Interviewer: The target is a general stress protein from Salinicoccus.

Target sequence: MKPFIRLYKDQDVFQQAVDTLINNDVNRSDIYILSYDYDYTKEIVSKMGINTAGVIEMGVKESIKATLEDKDTTMRKQFQDFGFSEDEAERYATSSNEGETVLIVTNNTDLEKYLD

Starting nanobody: QVQLVESGGGLVQAGGSLRLACIASGRIPNIQVVAWFRQAPGKEREFVAAIYWIGGSTYYGESVKGRFTISRDNAKNTVYLQMNRLKPEDTAVYFCAALVFGFYLSGDEDDYDFWGQGTQVTVSS

This is the structural model for those sequences.
């Protein structure tokens, strides 16, 4: 089942969306943030108790550095694992790389009415 | 809170194979990466392999690349390490670890937030 997704340019609007979902009994364990703004992501995960996905920065030892997958491919695989199509995964990975904050909610239906 | 339990360790002859399992419980959606480390007597913990919990992207240490395969079965909350063509120098306690709170992987054990108790692998000549 394909999860609910929204993309936000404004982090305050993202946070209000998460608050709205929690206030309407969406389980925090079903809510994900994906963002390259790691400081913001840490703050939101800590304050709101939701999950994170997305690309992790690889400051790794020389011996594994040559096997690193590019960030776009890693992100696209994550969207596909959530259940999005290849074309959707490519679009959402691009938007995330351009700085949008991604909200994904699993295991829920009809969430549009709360965030439209 | 994430709990990790390793299994599958044992004694094997050089050239043989073992499959380790790391079973996760607790707040599973919080997990970003699962990794295997190993520690031989008198040595520091060494990075072995890692896999993204979501998406399944994998990474390997140079000494095990081509011989070990990390994989996941998210339906069973389990990460596996298939170890082939084992050598005596692979003898170590193998630990699984989970990254939950960070966004940097240096290949250092300090990157990881939760650890299993470890499972002994002994490779005889």
């Amino acid at each position: 089942m394909k999860p609910f997704i929204r993309l936000y340019k404004d982090q305050d609007v993202f946070q209000q969306a998460v608050d709205t979902l929690i206030n309407n009994d969406v389980n925090r364990s079903d809510i994900y943030i994906l963002s390259y703004d790691y400081d913001y992501t840490k703050e939101i995960v800590s304050k709101m108790g939701i999950n994170t996905a997305g690309v992790i920065e690889m400051g790794v030892k020389e011996s594994i550095k040559a096997t690193l997958e590019d960030k776009d491919t890693t992100m696209r695989k994550q969207f596909q694992d959530f259940g999005f199509s290849e074309d959707e995964a490519e679009r959402y990975a691009t938007s995330s790389n351009e700085g949008e904050t991604v909200l994904i909610v699993t295991n829920n239906t009809d969430l549009e009415k709360y965030l439209d | 809170q994430v709990q990790l339990v390793e299994s599958g360790g044992g004694l094997v002859q050089a050239g043989g194979s073992l499959r380790l399992a790391c079973i996760a419980s607790g707040r599973i959606p919080n997990i970003q990466v699962v990794a295997w480390f190993r520690q031989a007597p008198g040595k520091e913990r060494e990075f072995v392999a890692a896999i993204y919990w979501i998406g399944g992207s994998t990474y390997y240490g140079e000494s095990v690349k081509g011989r070990f395969t990390i994989s996941r079965d998210n339906a069973k909350n389990t990460v596996y390490l298939q170890m082939n063509r084992l050598k005596p120098e692979d003898t170590a306690v193998y630990f699984c670890a989970a990254l939950v709170f960070g966004f940097y992987l240096s290949g250092d054990e300090d990157d990881y937030d939760f650890w299993g108790q470890g499972t002994q692998v002994t490779v005889s000549s």

Designer: Every structure and binding outcome here is a computed prediction, and none comes from an experiment.

Interviewer: With residues numbered sequentially along each chain, what does P29S+Y59F do?

Designer: Predicted affinity increases, and both changes enter the incumbent, our best design so far. In CDR1, Pro29 rested against target Asn51; serine hydrogen-bonds to it, while the binder's Asn30 stops doing so. In CDR2, Phe59 keeps the tyrosine's contacts with target Met58 and Leu68 and adds Ile64 and Thr67. Dropping the hydroxyl may suit this largely nonpolar patch, though either change could account for the gain.

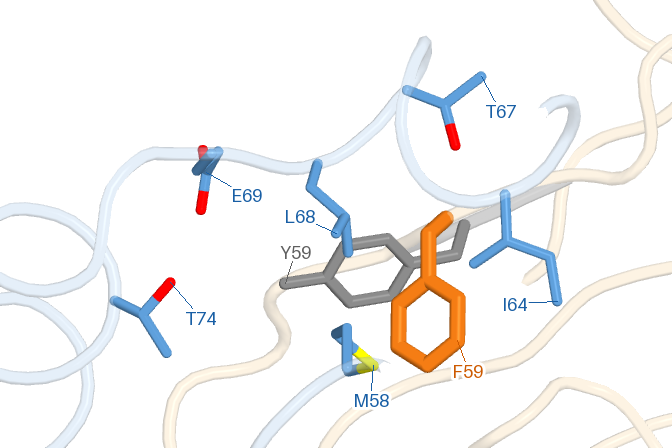
Y59F near target Met58, Ile64, Thr67 and Leu68, with the old side chain gray, the new one orange and the target blue. Throughout, dashed lines are the polar contacts of just the one model drawn; only those that persist from model to model count as bonds in the text.

Interviewer: What about I54L+L99I?

Designer: Predicted affinity decreases sharply, and no reliable binding arrangement emerges. Ile54 in CDR2 sat against target Tyr32, Gln78 and Phe82, and Leu99 in CDR3 against target Ile56. Both changes preserve size and hydrophobicity, so side-chain branching may matter at one or both sites.

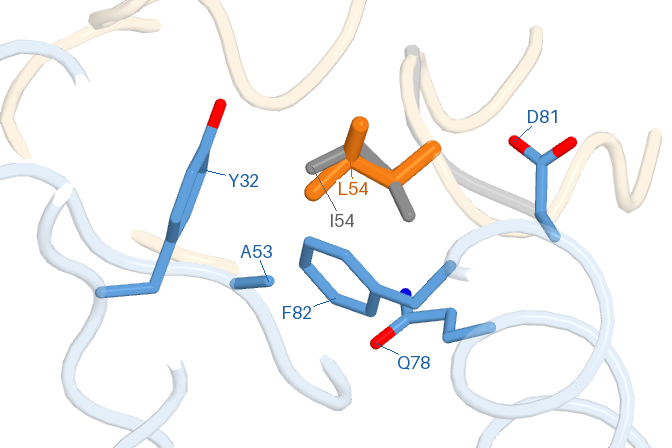
I54L overlaid on the incumbent's pose, near target Tyr32, Gln78 and Phe82.

Interviewer: And Y52F+F103Y?

Designer: That is expected to reduce affinity greatly, leaving the complex uncertain. Tyr52 in CDR2 touched target Val55, Ile56 and Thr74 and hydrogen-bonded to the Ile56 backbone, which a phenylalanine ring cannot do. Phe103 in CDR3 nestled among target Tyr38, Thr41, Lys42 and Thr52, where an added hydroxyl might not fit.

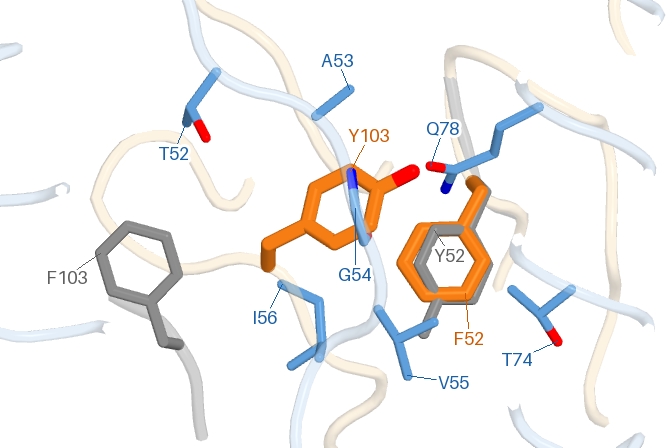
Y52F+F103Y overlaid on the incumbent's pose, near target Thr52, Val55, Ile56 and Thr74.

Interviewer: How does R27K+F59P fare?

Designer: Predicted affinity falls steeply, with no dependable placement of the binder. Arg27 in CDR1 hydrogen-bonded to the backbone of target Gly49; lysine keeps the charge but has less reach. Proline at 59 removes the ring from the Met58 and Leu68 patch and could distort the binder's strand.

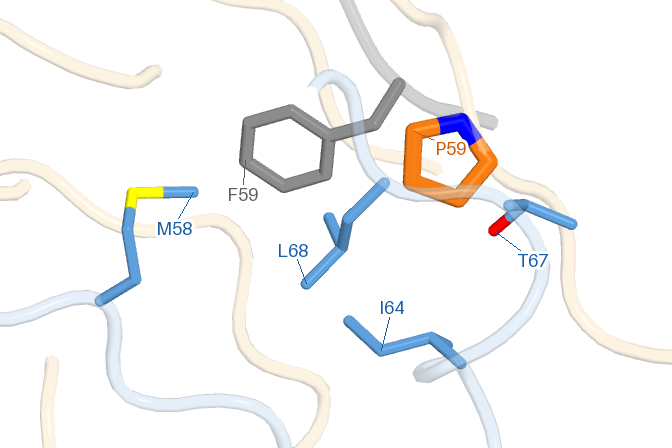
F59P with target Met58, Ile64, Thr67 and Leu68.

Interviewer: What happens with G55K+G107T?

Designer: The decrease in predicted affinity is large, and the binding mode is unresolved. Gly55 in CDR2 hydrogen-bonded through its backbone to target Asp81, while Gly107 in CDR3 only grazed target Lys61 and Ile64. Lysine might seem a good partner for aspartate, but either glycine may provide a bend or close approach that a side chain prevents.

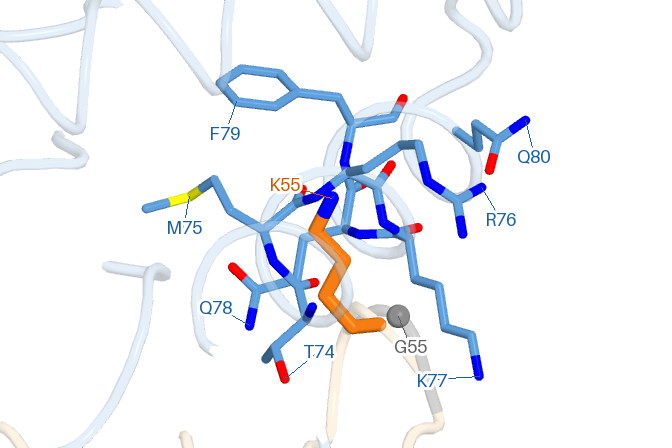
G55K overlaid on the incumbent's pose, beside target Thr74 through Gln80.

Interviewer: Take S29N+L105S.

Designer: This candidate is expected to reduce affinity. Asn29 trades the bond to target Asn51 for one to the backbone of the target's own Ser29. In CDR3, Ser105 retains leucine's backbone bonds to target Glu57 and Gly59 and its contact with Met58, but loses Ile56. Binder Phe59 also leaves target Ile64. New contacts from binder Val33 and Glu62 apparently do not compensate.

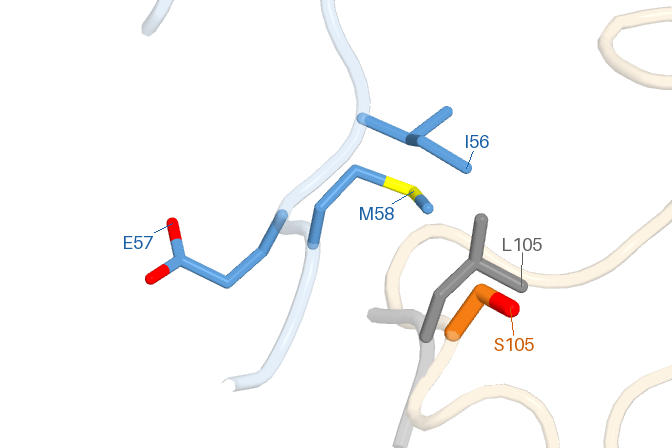
L105S beside target Ile56, Glu57 and Met58.

Interviewer: What of S29Y+S57W?

Designer: Predicted affinity drops a long way, and no trustworthy complex forms. Ser29 bonded to target Asn51, while Ser57 in CDR2 bonded to target Glu69 and touched Thr74. Large rings could crowd these short polar contacts.

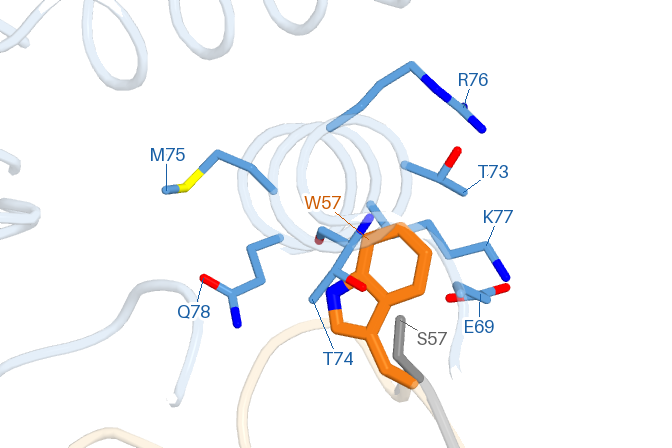
S57W overlaid on the incumbent's pose, near target Glu69, Thr74 and Lys77.

Interviewer: And L105F+S106A, both in CDR3?

Designer: Here predicted affinity decreases greatly. Yet Phe105 keeps leucine's packing against target Ile56 and Met58 and both backbone bonds, and position 106 remains peripheral. Elsewhere, binder Tyr60 and Lys65 lose contacts with target Thr67 and Leu99 leaves Ile56, while Ile54 and Phe101 gain contacts. These shifts do not clearly explain so large a fall.

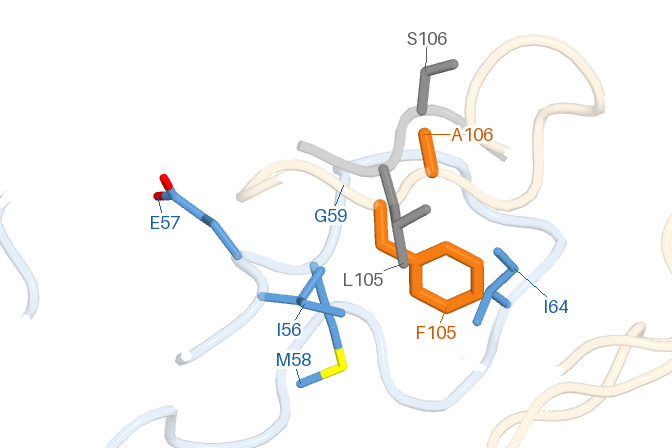
L105F+S106A with target Ile56 through Gly59 and Ile64.

Interviewer: Where does F103H+G107W land?

Designer: Far below the incumbent in predicted affinity, without a settled pose. Histidine puts a smaller, more polar ring where Phe103 lay against the target helix bearing Tyr38, Thr41 and Lys42. Tryptophan adds great bulk where Gly107 skimmed the surface. Either could be responsible.

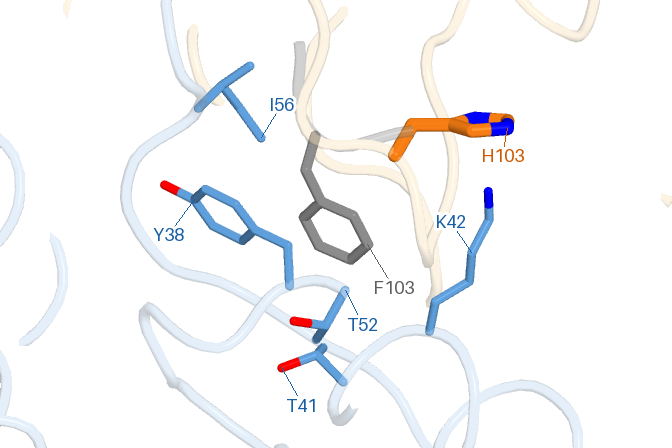
F103H overlaid on the incumbent's pose, among target Tyr38, Thr41, Lys42 and Thr52.

Interviewer: What does L99P+G107P do?

Designer: It is expected to reduce affinity severely, and the binder's position becomes uncertain. Leu99 touched target Ile56, and Gly107 lay near Lys61 and Ile64. Two prolines restrict the CDR3 backbone, perhaps spoiling its pairing with the target loop.

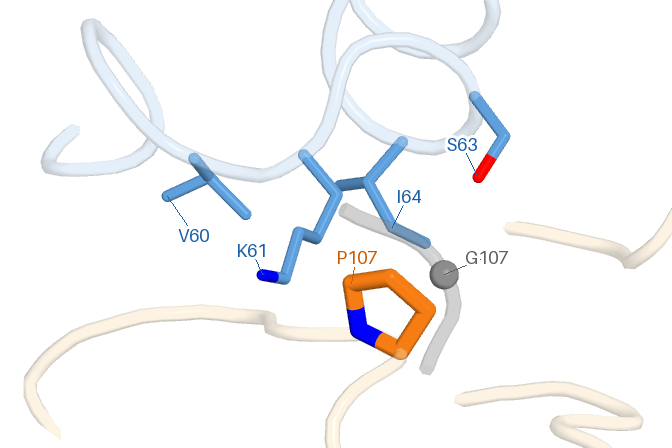
G107P near target Val60, Lys61, Ser63 and Ile64.

Interviewer: How about Y52N+L99M?

Designer: Predicted affinity decreases heavily, with no convincing complex. Both original residues touched target Ile56. Asparagine can hydrogen-bond but lacks tyrosine's reach and broad ring, and methionine is more flexible than leucine. Position 52 may need ring and hydroxyl together, although neither of its replacements comes alone.

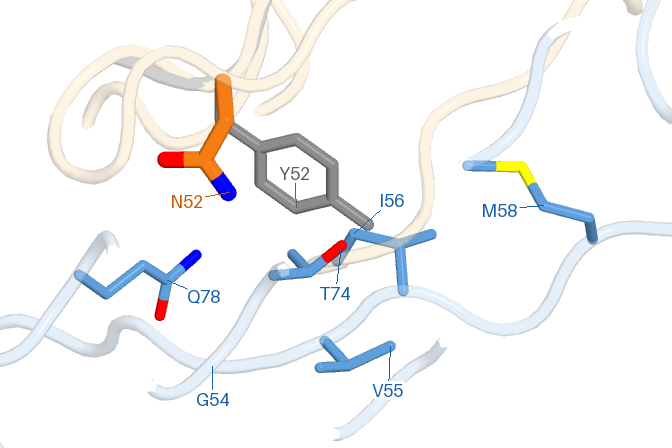
Y52N overlaid on the incumbent's pose, near target Val55, Ile56, Met58 and Thr74.

Interviewer: And S29P+Q32L in CDR1?

Designer: A large decrease in affinity is predicted. Restoring proline removes the hydrogen bond to target Asn51. Gln32 touched target Thr52 and Ile56, whereas leucine keeps only Thr52. Binder Phe59, Leu99 and Phe103 each lose a contact too, though Ile54 gains one, so the disturbance seems to spread beyond CDR1.

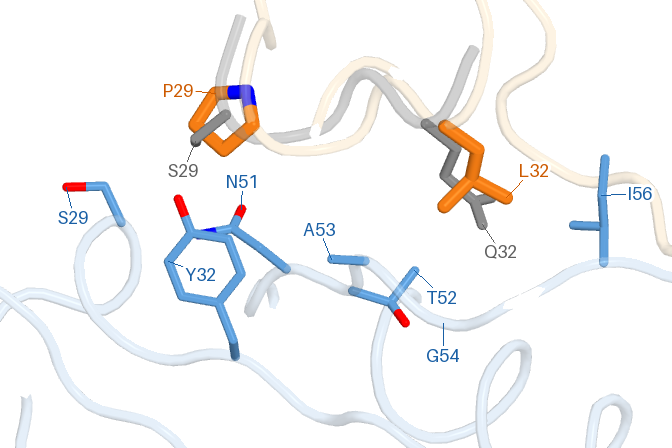
S29P+Q32L with target Asn51, Thr52 and Ile56.

Interviewer: What about Q32L+L105V?

Designer: Predicted affinity declines steeply, and the binder shifts. Leu32 moves from target Thr52 and Ile56 to Ala53 and Gly54. Val105 touches target Ile64, giving up Ile56, Met58 and the backbone bonds to Glu57 and Gly59. Binder Phe103 now pairs with the target's Val55 backbone, suggesting that CDR3 has slipped along the loop.

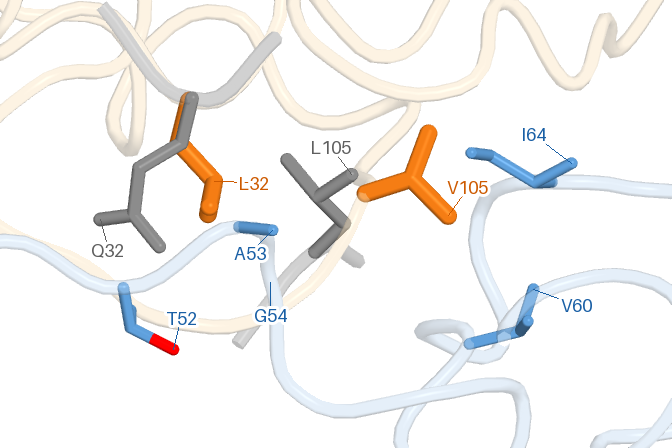
Q32L+L105V with the old binder overlaid on the new pose, near target Thr52, Ala53, Gly54 and Ile64.

Interviewer: How does V33I+S106T fare?

Designer: It is expected to enhance affinity, and both changes join the incumbent. Val33 in CDR1 only brushed target Ile56; isoleucine, one carbon larger, packs against it. Thr106 stays peripheral, near target Gly59 and Val60. Binder Phe101 gains target Lys42 and Val45, while Leu99 leaves Ile56 and Ile54 loses a backbone bond to Gln78. Better coverage of Ile56 is a plausible cause, but neither change is isolated.

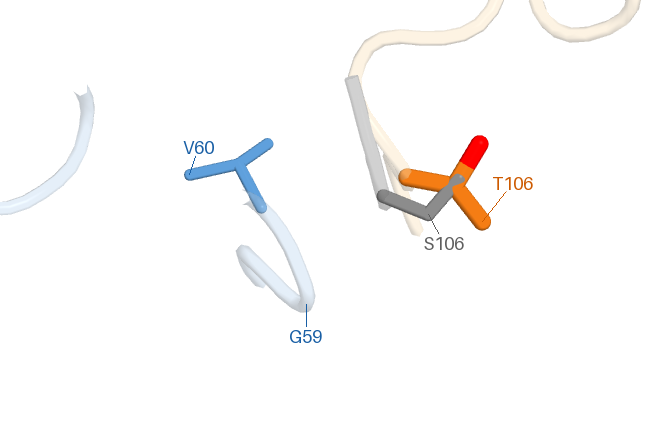
S106T beside target Gly59 and Val60.

Interviewer: What happens with G55L+F103W?

Designer: Predicted affinity decreases drastically, and no pose can be trusted. Leucine adds bulk where Gly55 bonded to target Asp81, and tryptophan may be too large for Phe103's place between the target's Tyr38 helix and Thr52.

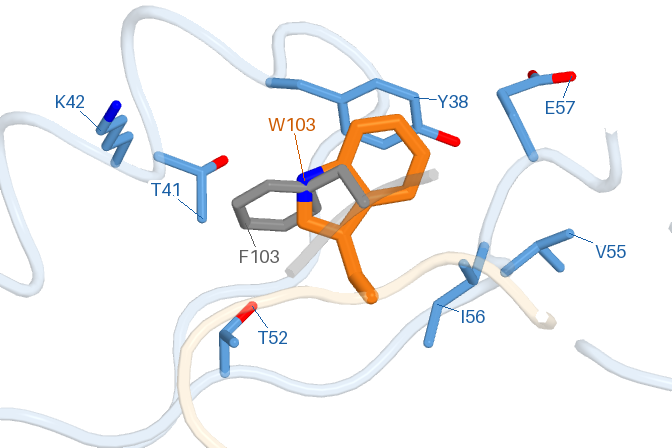
G55L+F103W is shown at F103W only, overlaid on the incumbent's pose among target Tyr38, Thr41, Lys42 and Thr52.

Interviewer: And F103S+Y104S?

Designer: That pair is expected to reduce affinity greatly. Ser103 makes no consistent contact, losing both the ring's packing and the backbone bond to target Glu57. Tyr104 lay against target Glu57 and Gly59, whereas serine only grazes Tyr38. Removing both rings probably takes away much of CDR3's hold.

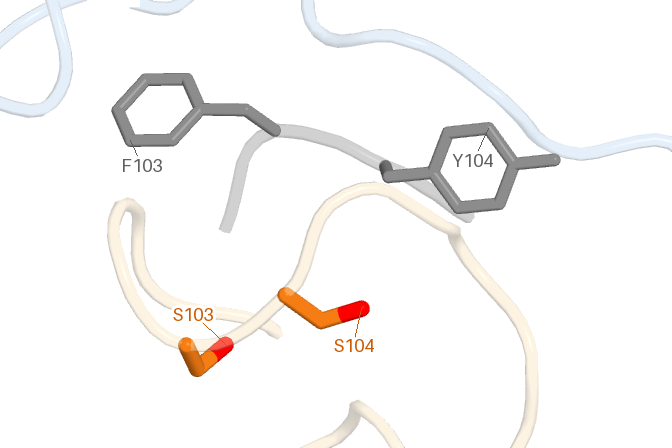
F103S+Y104S with the old binder overlaid on the new pose and no target residue close enough to draw.

Interviewer: Which design is best overall?

Designer: The one carrying P29S+V33I+Y59F+S106T. Its predicted affinity is far above the start's, and its interface is modelled with confidence.

Final sequence: QVQLVESGGGLVQAGGSLRLACIASGRISNIQIVAWFRQAPGKEREFVAAIYWIGGSTFYGESVKGRFTISRDNAKNTVYLQMNRLKPEDTAVYFCAALVFGFYLTGDEDDYDFWGQGTQVTVSS

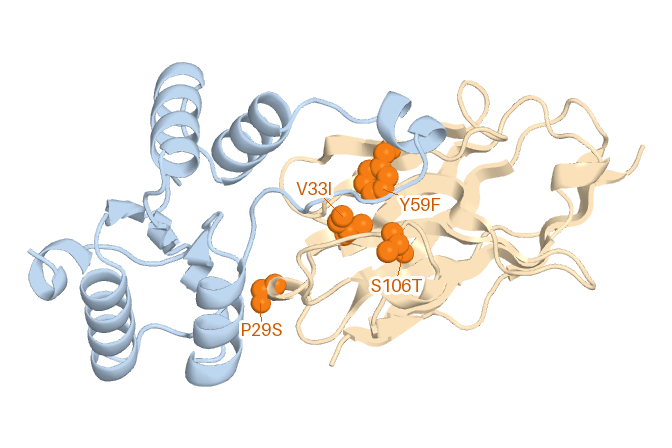
The final complex, with the target pale blue, the binder pale orange and the changed side chains as orange spheres.

Interviewer: What does this target want from a binder?

Designer: The predictions favor a close fit around the target loop from Asn51 to Gly59. Binder Gln32, Ile33, Tyr52 and Leu105 surround target Ile56, while the backbones of Phe103 and Leu105 pair with the loop and Tyr104 lies against it. On the flanks, they favor phenylalanine at 103 by target Tyr38, phenylalanine at 59 by Met58, Ile64 and Leu68, and isoleucine at 54 by Tyr32 and Phe82. Small polar serines suit 29 and 57, and arginines at 27 and 72 reach target Gly49 and Asp81.

Because changes come in pairs, individual blame is uncertain. Still, the predictions argue against replacing the glycines at 55 and 107, putting proline at 59 or in CDR3, placing large rings at 29 and 57, or altering 32, 52, 103 and 105, even with similar residues. They favor small adjustments that add nonpolar contact while preserving the backbone pairing.